# Nanobody mutations against a Pseudomonas HEAT repeat protein

The target is a HEAT repeat domain-containing protein from an unclassified Pseudomonas, possibly a single domain of it.

Target sequence: MIEEKGYIAMLIGVLKDGRTAEERAAAARGLGFIGGEEAVVALSSTLAEGRTSEERGAAAESLGRALANSR

Starting nanobody, numbered sequentially along the chain: QVQLQESGGGLVQAGGSLRLSCAASGGISSISLMAWFRQAPGKAREFAAGIYFKGDSTDYEDSVKGRFTISRDNAKNTMYLQMNSLKPEDTAVYYCAAIPKSESIYYNLEKRASYWGKGTQVTVSS

A model of the two together, with the target as the first chain:
């Protein structure tokens, strides 16, 4: 049975290894809706070191959302 | 060892086009991804476009998306960057880079590229 932790891990995989900026940005936005410690860590890494402005922008917006949801 | 040589740079007026080439030689079978980086005067070098050897997936920096097209000719071991609708802010030295299969492709590719060309100047006048 797949639990929420497994889905979070799949989204983090796409965020890191997605081949297009669009895929990586979409994964960032998905993680923003879920929130939680693992999402916050992954989004902050992408904001700091993402290769394109699209995924960095998505990570910034989603990090704020994830932190709000984790309170 | 992989050797990369850029060509096709030059001076062009805003709105114009250029096509850059990067000829690759040597151990090309060890490469998973090739990319173009650019360094504008006084700025850090930044990712512009990349192409994966498997599946020909492409990736673009937002500022060039829709204007630049990266492609490969496997028979010639050459990567291309077609640059259309050029703007003065596109003025930079453009570098070809290759990332080996043994490297991670996560995040900042500049730190992971093992092979670099010498660069070719692109100057866009207003």
């Amino acid at each position: 049975m797949i639990e929420e932790k497994g889905y979070i891990a799949m989204l983090i995989g796409v965020l890191k290894d997605g081949r297009t900026a669009e895929e990586r940005a979409a994964a960032a936005r998905g993680l923003g809706f879920i929130g939680g410690e693992e999402a916050v860590v992954a989004l902050s890494s992408t904001l700091a070191e993402g290769r394109t402005s699209e995924e960095r922008g998505a990570a910034a917006e989603s990090l704020g959302r994830a932190l709000a949801n984790s309170r | 060892q992989v050797q990369l040589q850029e060509s096709g740079g030059g001076l062009v007026q805003a709105g114009g086009s250029l096509r850059l080439s990067c000829a690759a030689s040597g151990g090309i079978s060890s490469i998973s991804l090739m990319a173009w980086f650019r360094q504008a005067p006084g700025k850090a070098r930044e990712f512009a476009a990349g192409i994966y050897f498997k599946g020909d997936s492409t990736d673009y920096e937002d500022s060039v998306k829709g204007r630049f097209t990266i492609s490969r000719d496997n028979a010639k071991n050459t990567m291309y960057l077609q640059m259309n609708s050029l703007k003065p802010e596109d003025t930079a030295v453009y570098y070809c880079a290759a990332i080996p299969k043994s490297e991670s492709i996560y995040y900042n590719l500049e730190k992971r590229a093992s092979y670099w060309g010498k660069g070719t100047q692109v100057t866009v006048s207003s």

All structures and binding outcomes here are computed predictions, not measurements.

## Y107N

What does Y107N in CDR3 do to the starting design?

Result: Predicted binding is improved, and this candidate becomes the parent. The tyrosine rested against target K16, S45, T46 and E49. Asparagine keeps the E49 contact and the backbone hydrogen bond to target R51, and adds hydrogen bonds to the side chain and backbone of target S45. A small amide seems to suit this polar helical surface.

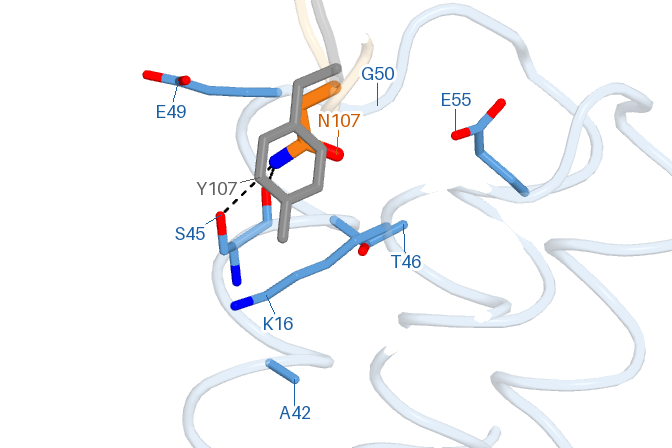
Y107N near target K16, S45, T46 and E49, with the old side chain gray, the new one orange and target residues blue. Here and below, any dashes link polar atoms that lie close in one sampled model; the description keeps to bonds found in a majority of the models.

## I105P

How does I105P in CDR3 fare?

Result: It is predicted to be severely damaging, and no reliable complex emerges. The isoleucine touched target D17 and hydrogen-bonded through its backbone to target R51. Proline restricts the backbone, which may not suit the loop in this parent.

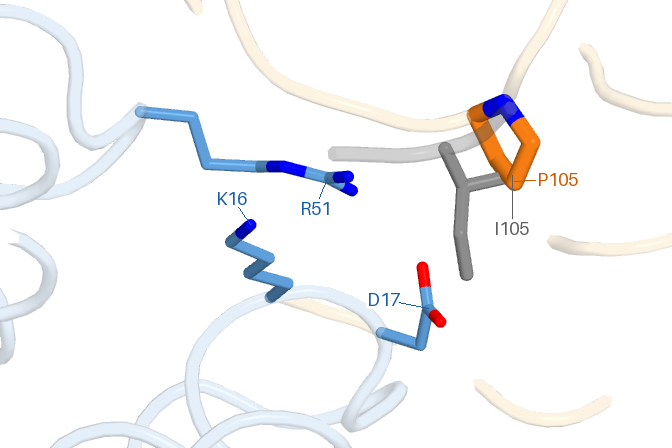
I105P beside target K16, D17 and R51.

## D59P

What follows from D59P in CDR2?

Result: The calculation strongly disfavors it and cannot place the nanobody with confidence. The aspartate formed salt bridges with target R24 and R51 and a hydrogen bond to the backbone of target A21. Proline can supply neither kind of interaction.

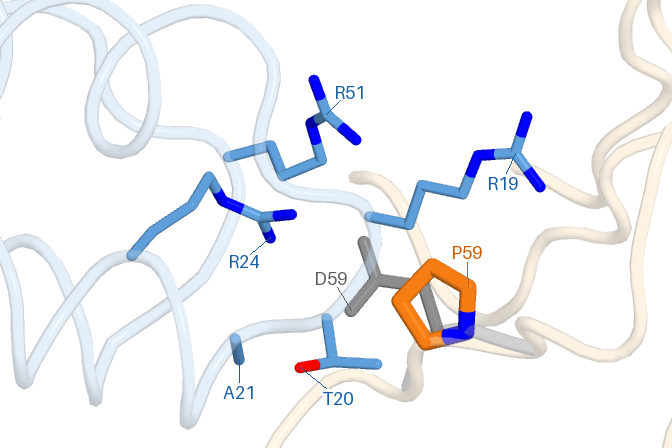
D59P overlaid on the parent's pose, with target R19, A21, R24 and R51.

## Y106E+N108R

What happens with Y106E+N108R, both in CDR3?

Result: Predicted binding is greatly reduced, with no dependable pose. Binder Y106 lay against target K16 and hydrogen-bonded to target S45, while binder N108 only grazed target E49. The new charges look complementary to K16 and E49, but that is not enough, and either mutation could be responsible.

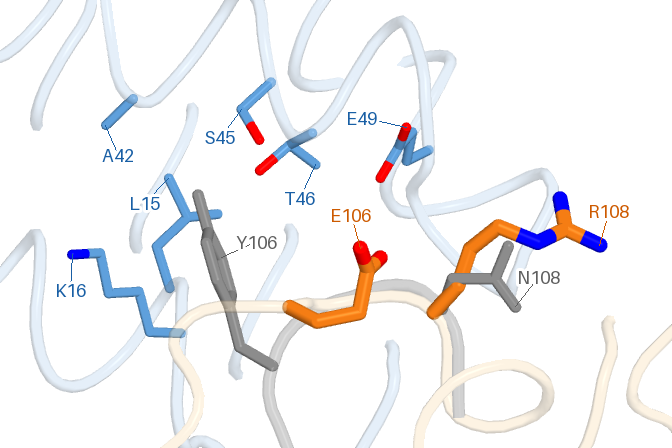
Y106E+N108R overlaid on the parent's pose, near target K16, S45 and E49.

## Y52H+N107D+L109K

How does Y52H+N107D+L109K, spanning CDR2 and CDR3, compare with the parent?

Result: The trio is predicted to weaken binding sharply, leaving the pose uncertain. Binder Y52, N107 and L109 contacted target R19, E49 and R51, respectively. Aspartate near E49 and lysine near R51 could both bring repulsion, though the three effects cannot be separated.

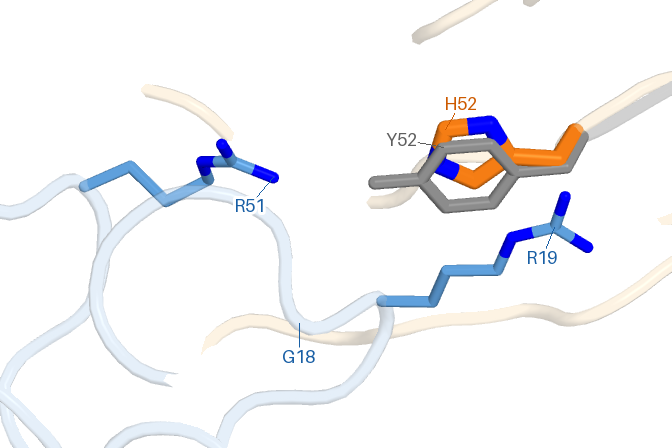
Y52H overlaid on the parent's pose, with target G18, R19 and R51.

## N107T

What is the effect of N107T in CDR3?

Result: It is heavily disfavored by the calculation, which finds no convincing pose. Threonine is polar too, but shorter and branched near the backbone, so it may be unable to reproduce the asparagine's hydrogen bonds to target S45.

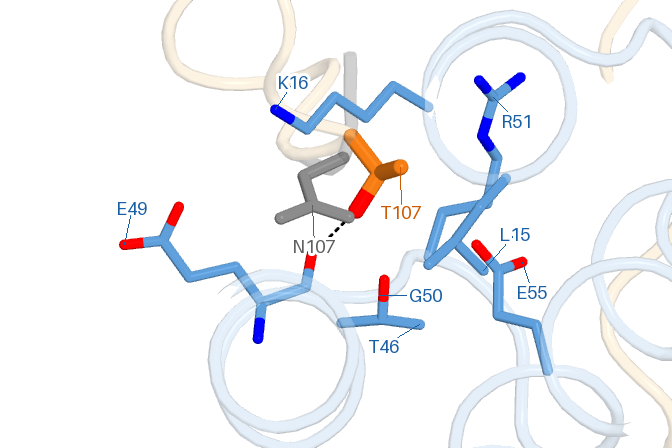
N107T near target K16, T46, E49 and R51.

## D59K

What does the charge reversal D59K do in CDR2?

Result: Predicted binding falls steeply, and the complex cannot be modelled reliably. Lysine puts a positive charge where aspartate paired with target R24 and R51. Together with the proline outcome, this suggests that the negative charge matters.

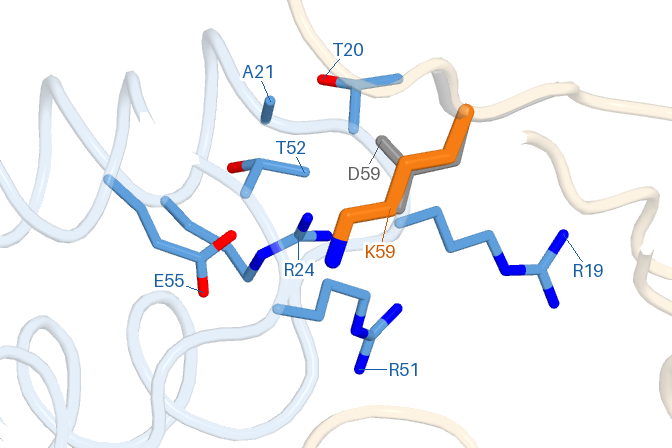
D59K overlaid on the parent's pose, among target R19, R24 and R51.

## G55N+N107Y

What comes of pairing G55N in CDR2 with N107Y in CDR3?

Result: The pair is predicted to be very damaging, with no trustworthy pose. Binder G55 had no lasting contact with the target, and binder N107 hydrogen-bonded to target S45. This candidate is simply the starting design plus G55N, so the lost pose points to that mutation. Contacts do not explain it, but the loop may need glycine's flexibility.

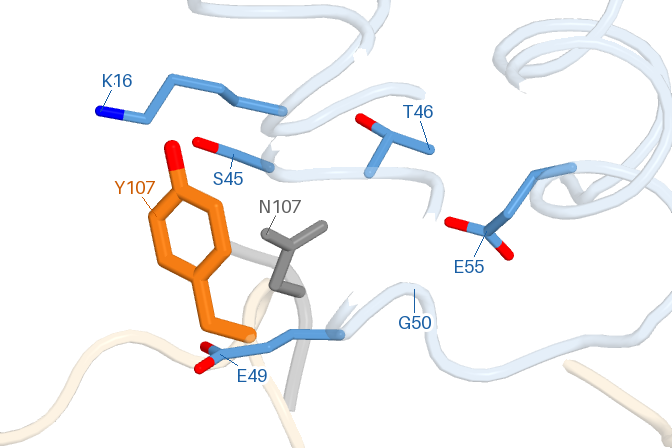
N107Y near target K16, S45, T46 and E49.

## F53L+S57D

How does the CDR2 pair F53L+S57D perform?

Result: It is predicted to be advantageous, and both mutations pass into the new parent. Binder S57 hydrogen-bonded to target R19, and aspartate turns this into a salt bridge. Binder position 53 makes no persistent contact with either side chain, so the charge pair is the likelier cause, although neither mutation is tested alone. In CDR3, N107 gains a hydrogen bond to target E49 and loses its backbone bond to target R51.

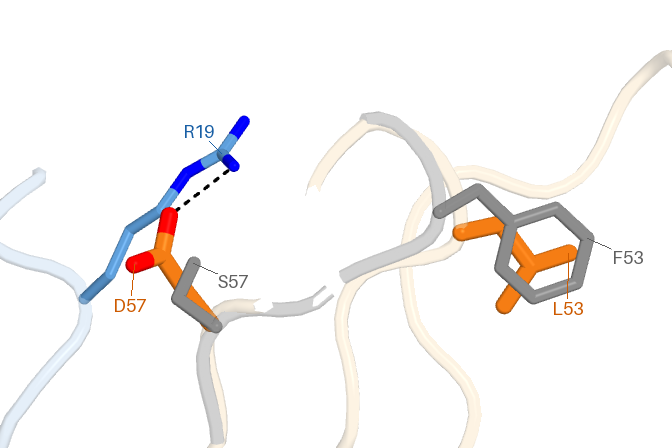
F53L+S57D with target R19.

## N107Y

What does N107Y do by itself in this parent?

Result: Predicted binding is reduced. Tyrosine again lies across target K16, S45, T46 and E49, but the asparagine's hydrogen bonds to S45 and E49 disappear, as does the backbone bond between binder N108 and target E49. Broader contact apparently does not repay these losses.

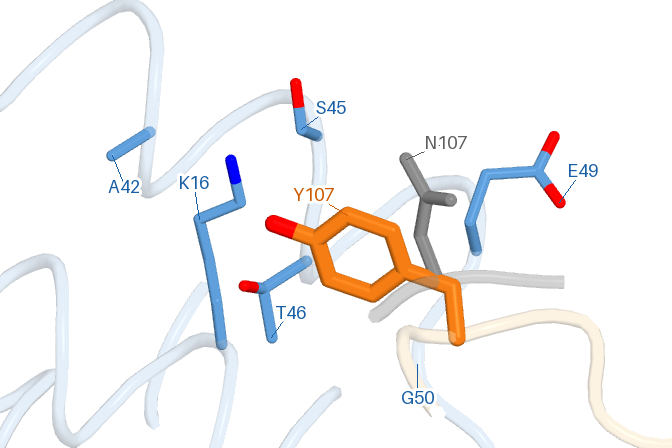
N107Y beside target K16, S45, T46 and E49.

## Y52W+N108T

What happens when Y52W in CDR2 joins N108T in CDR3?

Result: The calculation disfavors the pair by a wide margin and settles on no clear pose. Binder Y52 leaned on target R19 and hydrogen-bonded to target R51, while binder N108 made backbone and side-chain bonds to target E49. Tryptophan lacks the hydroxyl and threonine lacks the amide, so either could disrupt the fit.

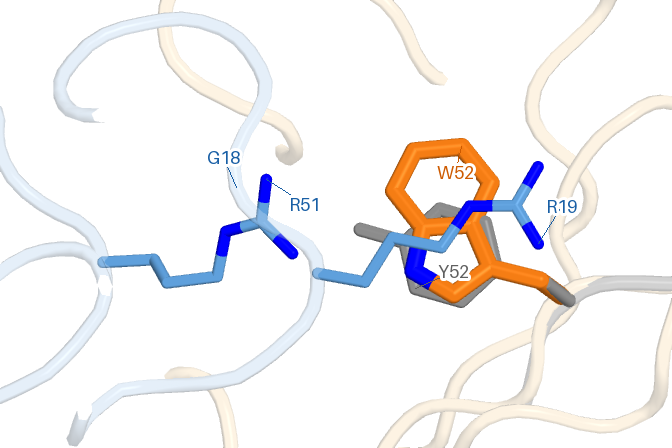
Y52W overlaid on the parent's pose, with target G18, R19 and R51.

## I105P+N107Y

How do I105P+N107Y behave together in CDR3?

Result: They are predicted to weaken binding greatly. Proline keeps the backbone hydrogen bond to target R51. Tyrosine gains a bond to target T46 but gives up those to target S45 and E49, and binder N108 loses a bond to E49 as well. The drop exceeds that of N107Y alone, suggesting an added cost from proline that the contacts do not clearly explain.

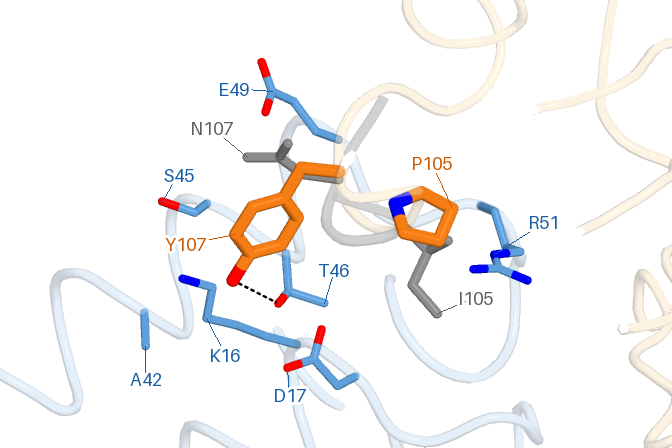
I105P+N107Y near target K16, S45, T46, E49 and R51.

## Y52Q+K54Y+Y106H

What is the effect of Y52Q+K54Y in CDR2 plus Y106H in CDR3?

Result: This candidate is predicted to be damaging. Binder Q52 still touches target R19 but lacks the hydrogen bond to target R51, and binder Y54 loses the backbone bond to R19. Binder H106 only brushes target K16, V41 and S45. The pose moves, drawing binder D59 away from target R19 and T20, and no single mutation can be blamed.

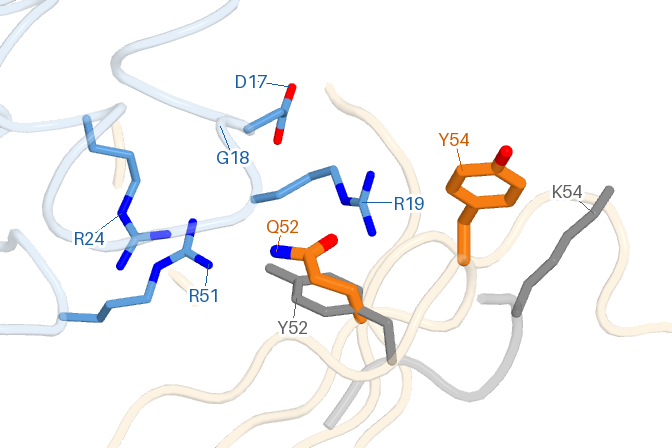
Y52Q+K54Y near target D17, R19, R24 and R51.

## S102T+I105P+N107Y

Where does S102T+I105P+N107Y, all in CDR3, stand against the parent?

Result: Predicted binding is much reduced, and the pose is unresolved. Binder S102 had no consistent target contact, and replacing it with threonine does not rescue the already disfavored I105P+N107Y pair.

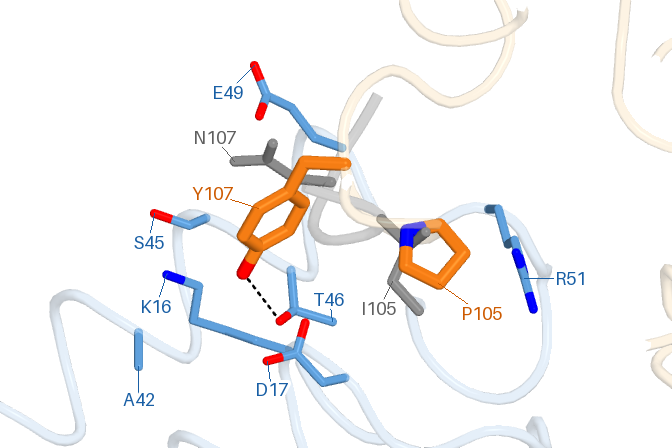
I105P+N107Y with target K16, D17, S45, E49 and R51.

## K54E+I105P+Y106R

What does K54E in CDR2 do alongside I105P+Y106R in CDR3?

Result: The combination is predicted to strengthen binding, and all three mutations enter the parent. Binder R106 trades the tyrosine's contact with target K16 for a salt bridge to target D17. Binder E54 keeps the backbone bond to target R19, and its charge may suit that arginine better than lysine did. Binder P105 loses the bond to target R51, while binder N107 swaps its hydrogen bond from target E49 to T46. The credit cannot be divided, but proline's cost is evidently either absent or outweighed here.

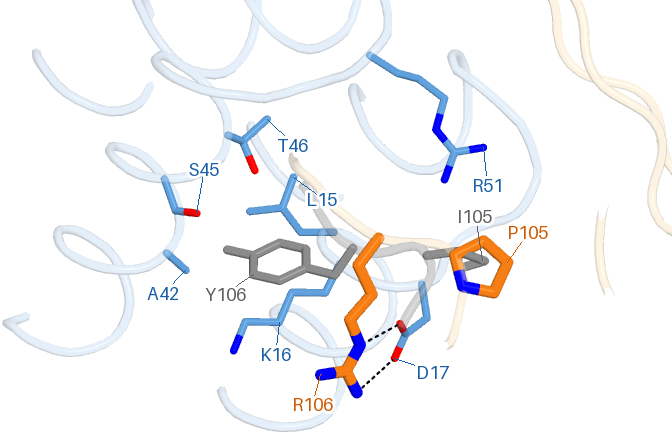
I105P+Y106R near target K16, D17, S45 and R51.

## G55Q+D59Q+N108H

How does G55Q+D59Q in CDR2 fare with N108H in CDR3?

Result: The calculation strongly disfavors this candidate and yields no credible pose. Binder G55 only skimmed target R19, and binder N108 sat against target E49. Glutamine at binder position 59 cannot form the salt bridges to target R24 and R51, a plausible cause, though the other mutations may contribute.

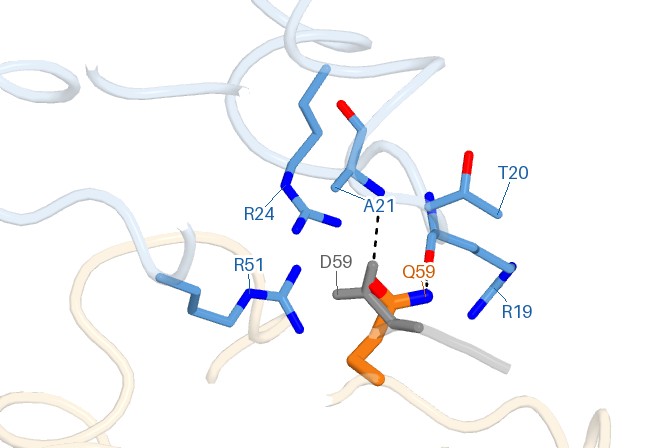
D59Q with target R19, T20, A21, R24 and R51.

## What this target wants from a binder

The best design carries F53L+K54E+S57D+I105P+Y106R+Y107N. Its predicted binding is far better than that of the starting design, and its modelled interface is moderately confident.

Final sequence: QVQLQESGGGLVQAGGSLRLSCAASGGISSISLMAWFRQAPGKAREFAAGIYLEGDDTDYEDSVKGRFTISRDNAKNTMYLQMNSLKPEDTAVYYCAAIPKSESPRNNLEKRASYWGKGTQVTVSS

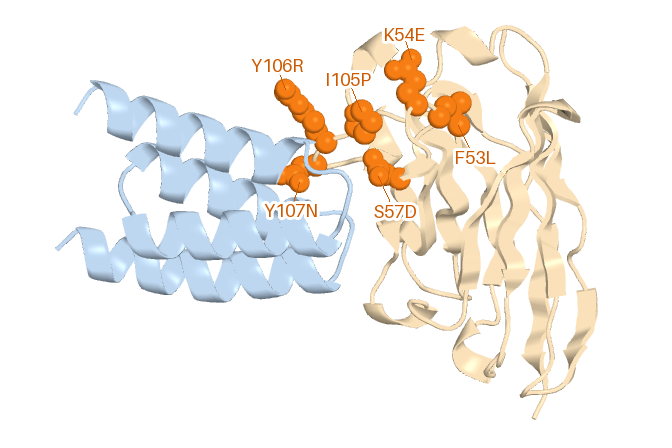
The whole final complex, with the target pale blue, the binder pale orange and side chains that differ from the start as orange spheres.

The predictions favor acidic CDR2 side chains facing the target's arginines: binder D59 for R24 and R51, and binder D57 for R19. Binder Y52 complements them, lying against target R19 and hydrogen-bonding to target R51.

In CDR3, they favor a compact amide at position 107 for target S45 and T46, with binder N108 holding the backbone of target E49. Binder R106 pairs with target D17, although it is favored only as part of a combination.

Binder F47 and L109 cover target R51, binder E61 hydrogen-bonds to target S53, and binder K65 pairs with target E22 and E54. These contacts persist from the start, but none is tested in isolation.

The predictions argue against replacing binder D59 or putting tyrosine or threonine at position 107. Every candidate that alters binder Y52, G55 or N108 is also disfavored, though always alongside other mutations. Proline at position 105 calls for caution, since it appears in a favored candidate only with K54E+Y106R.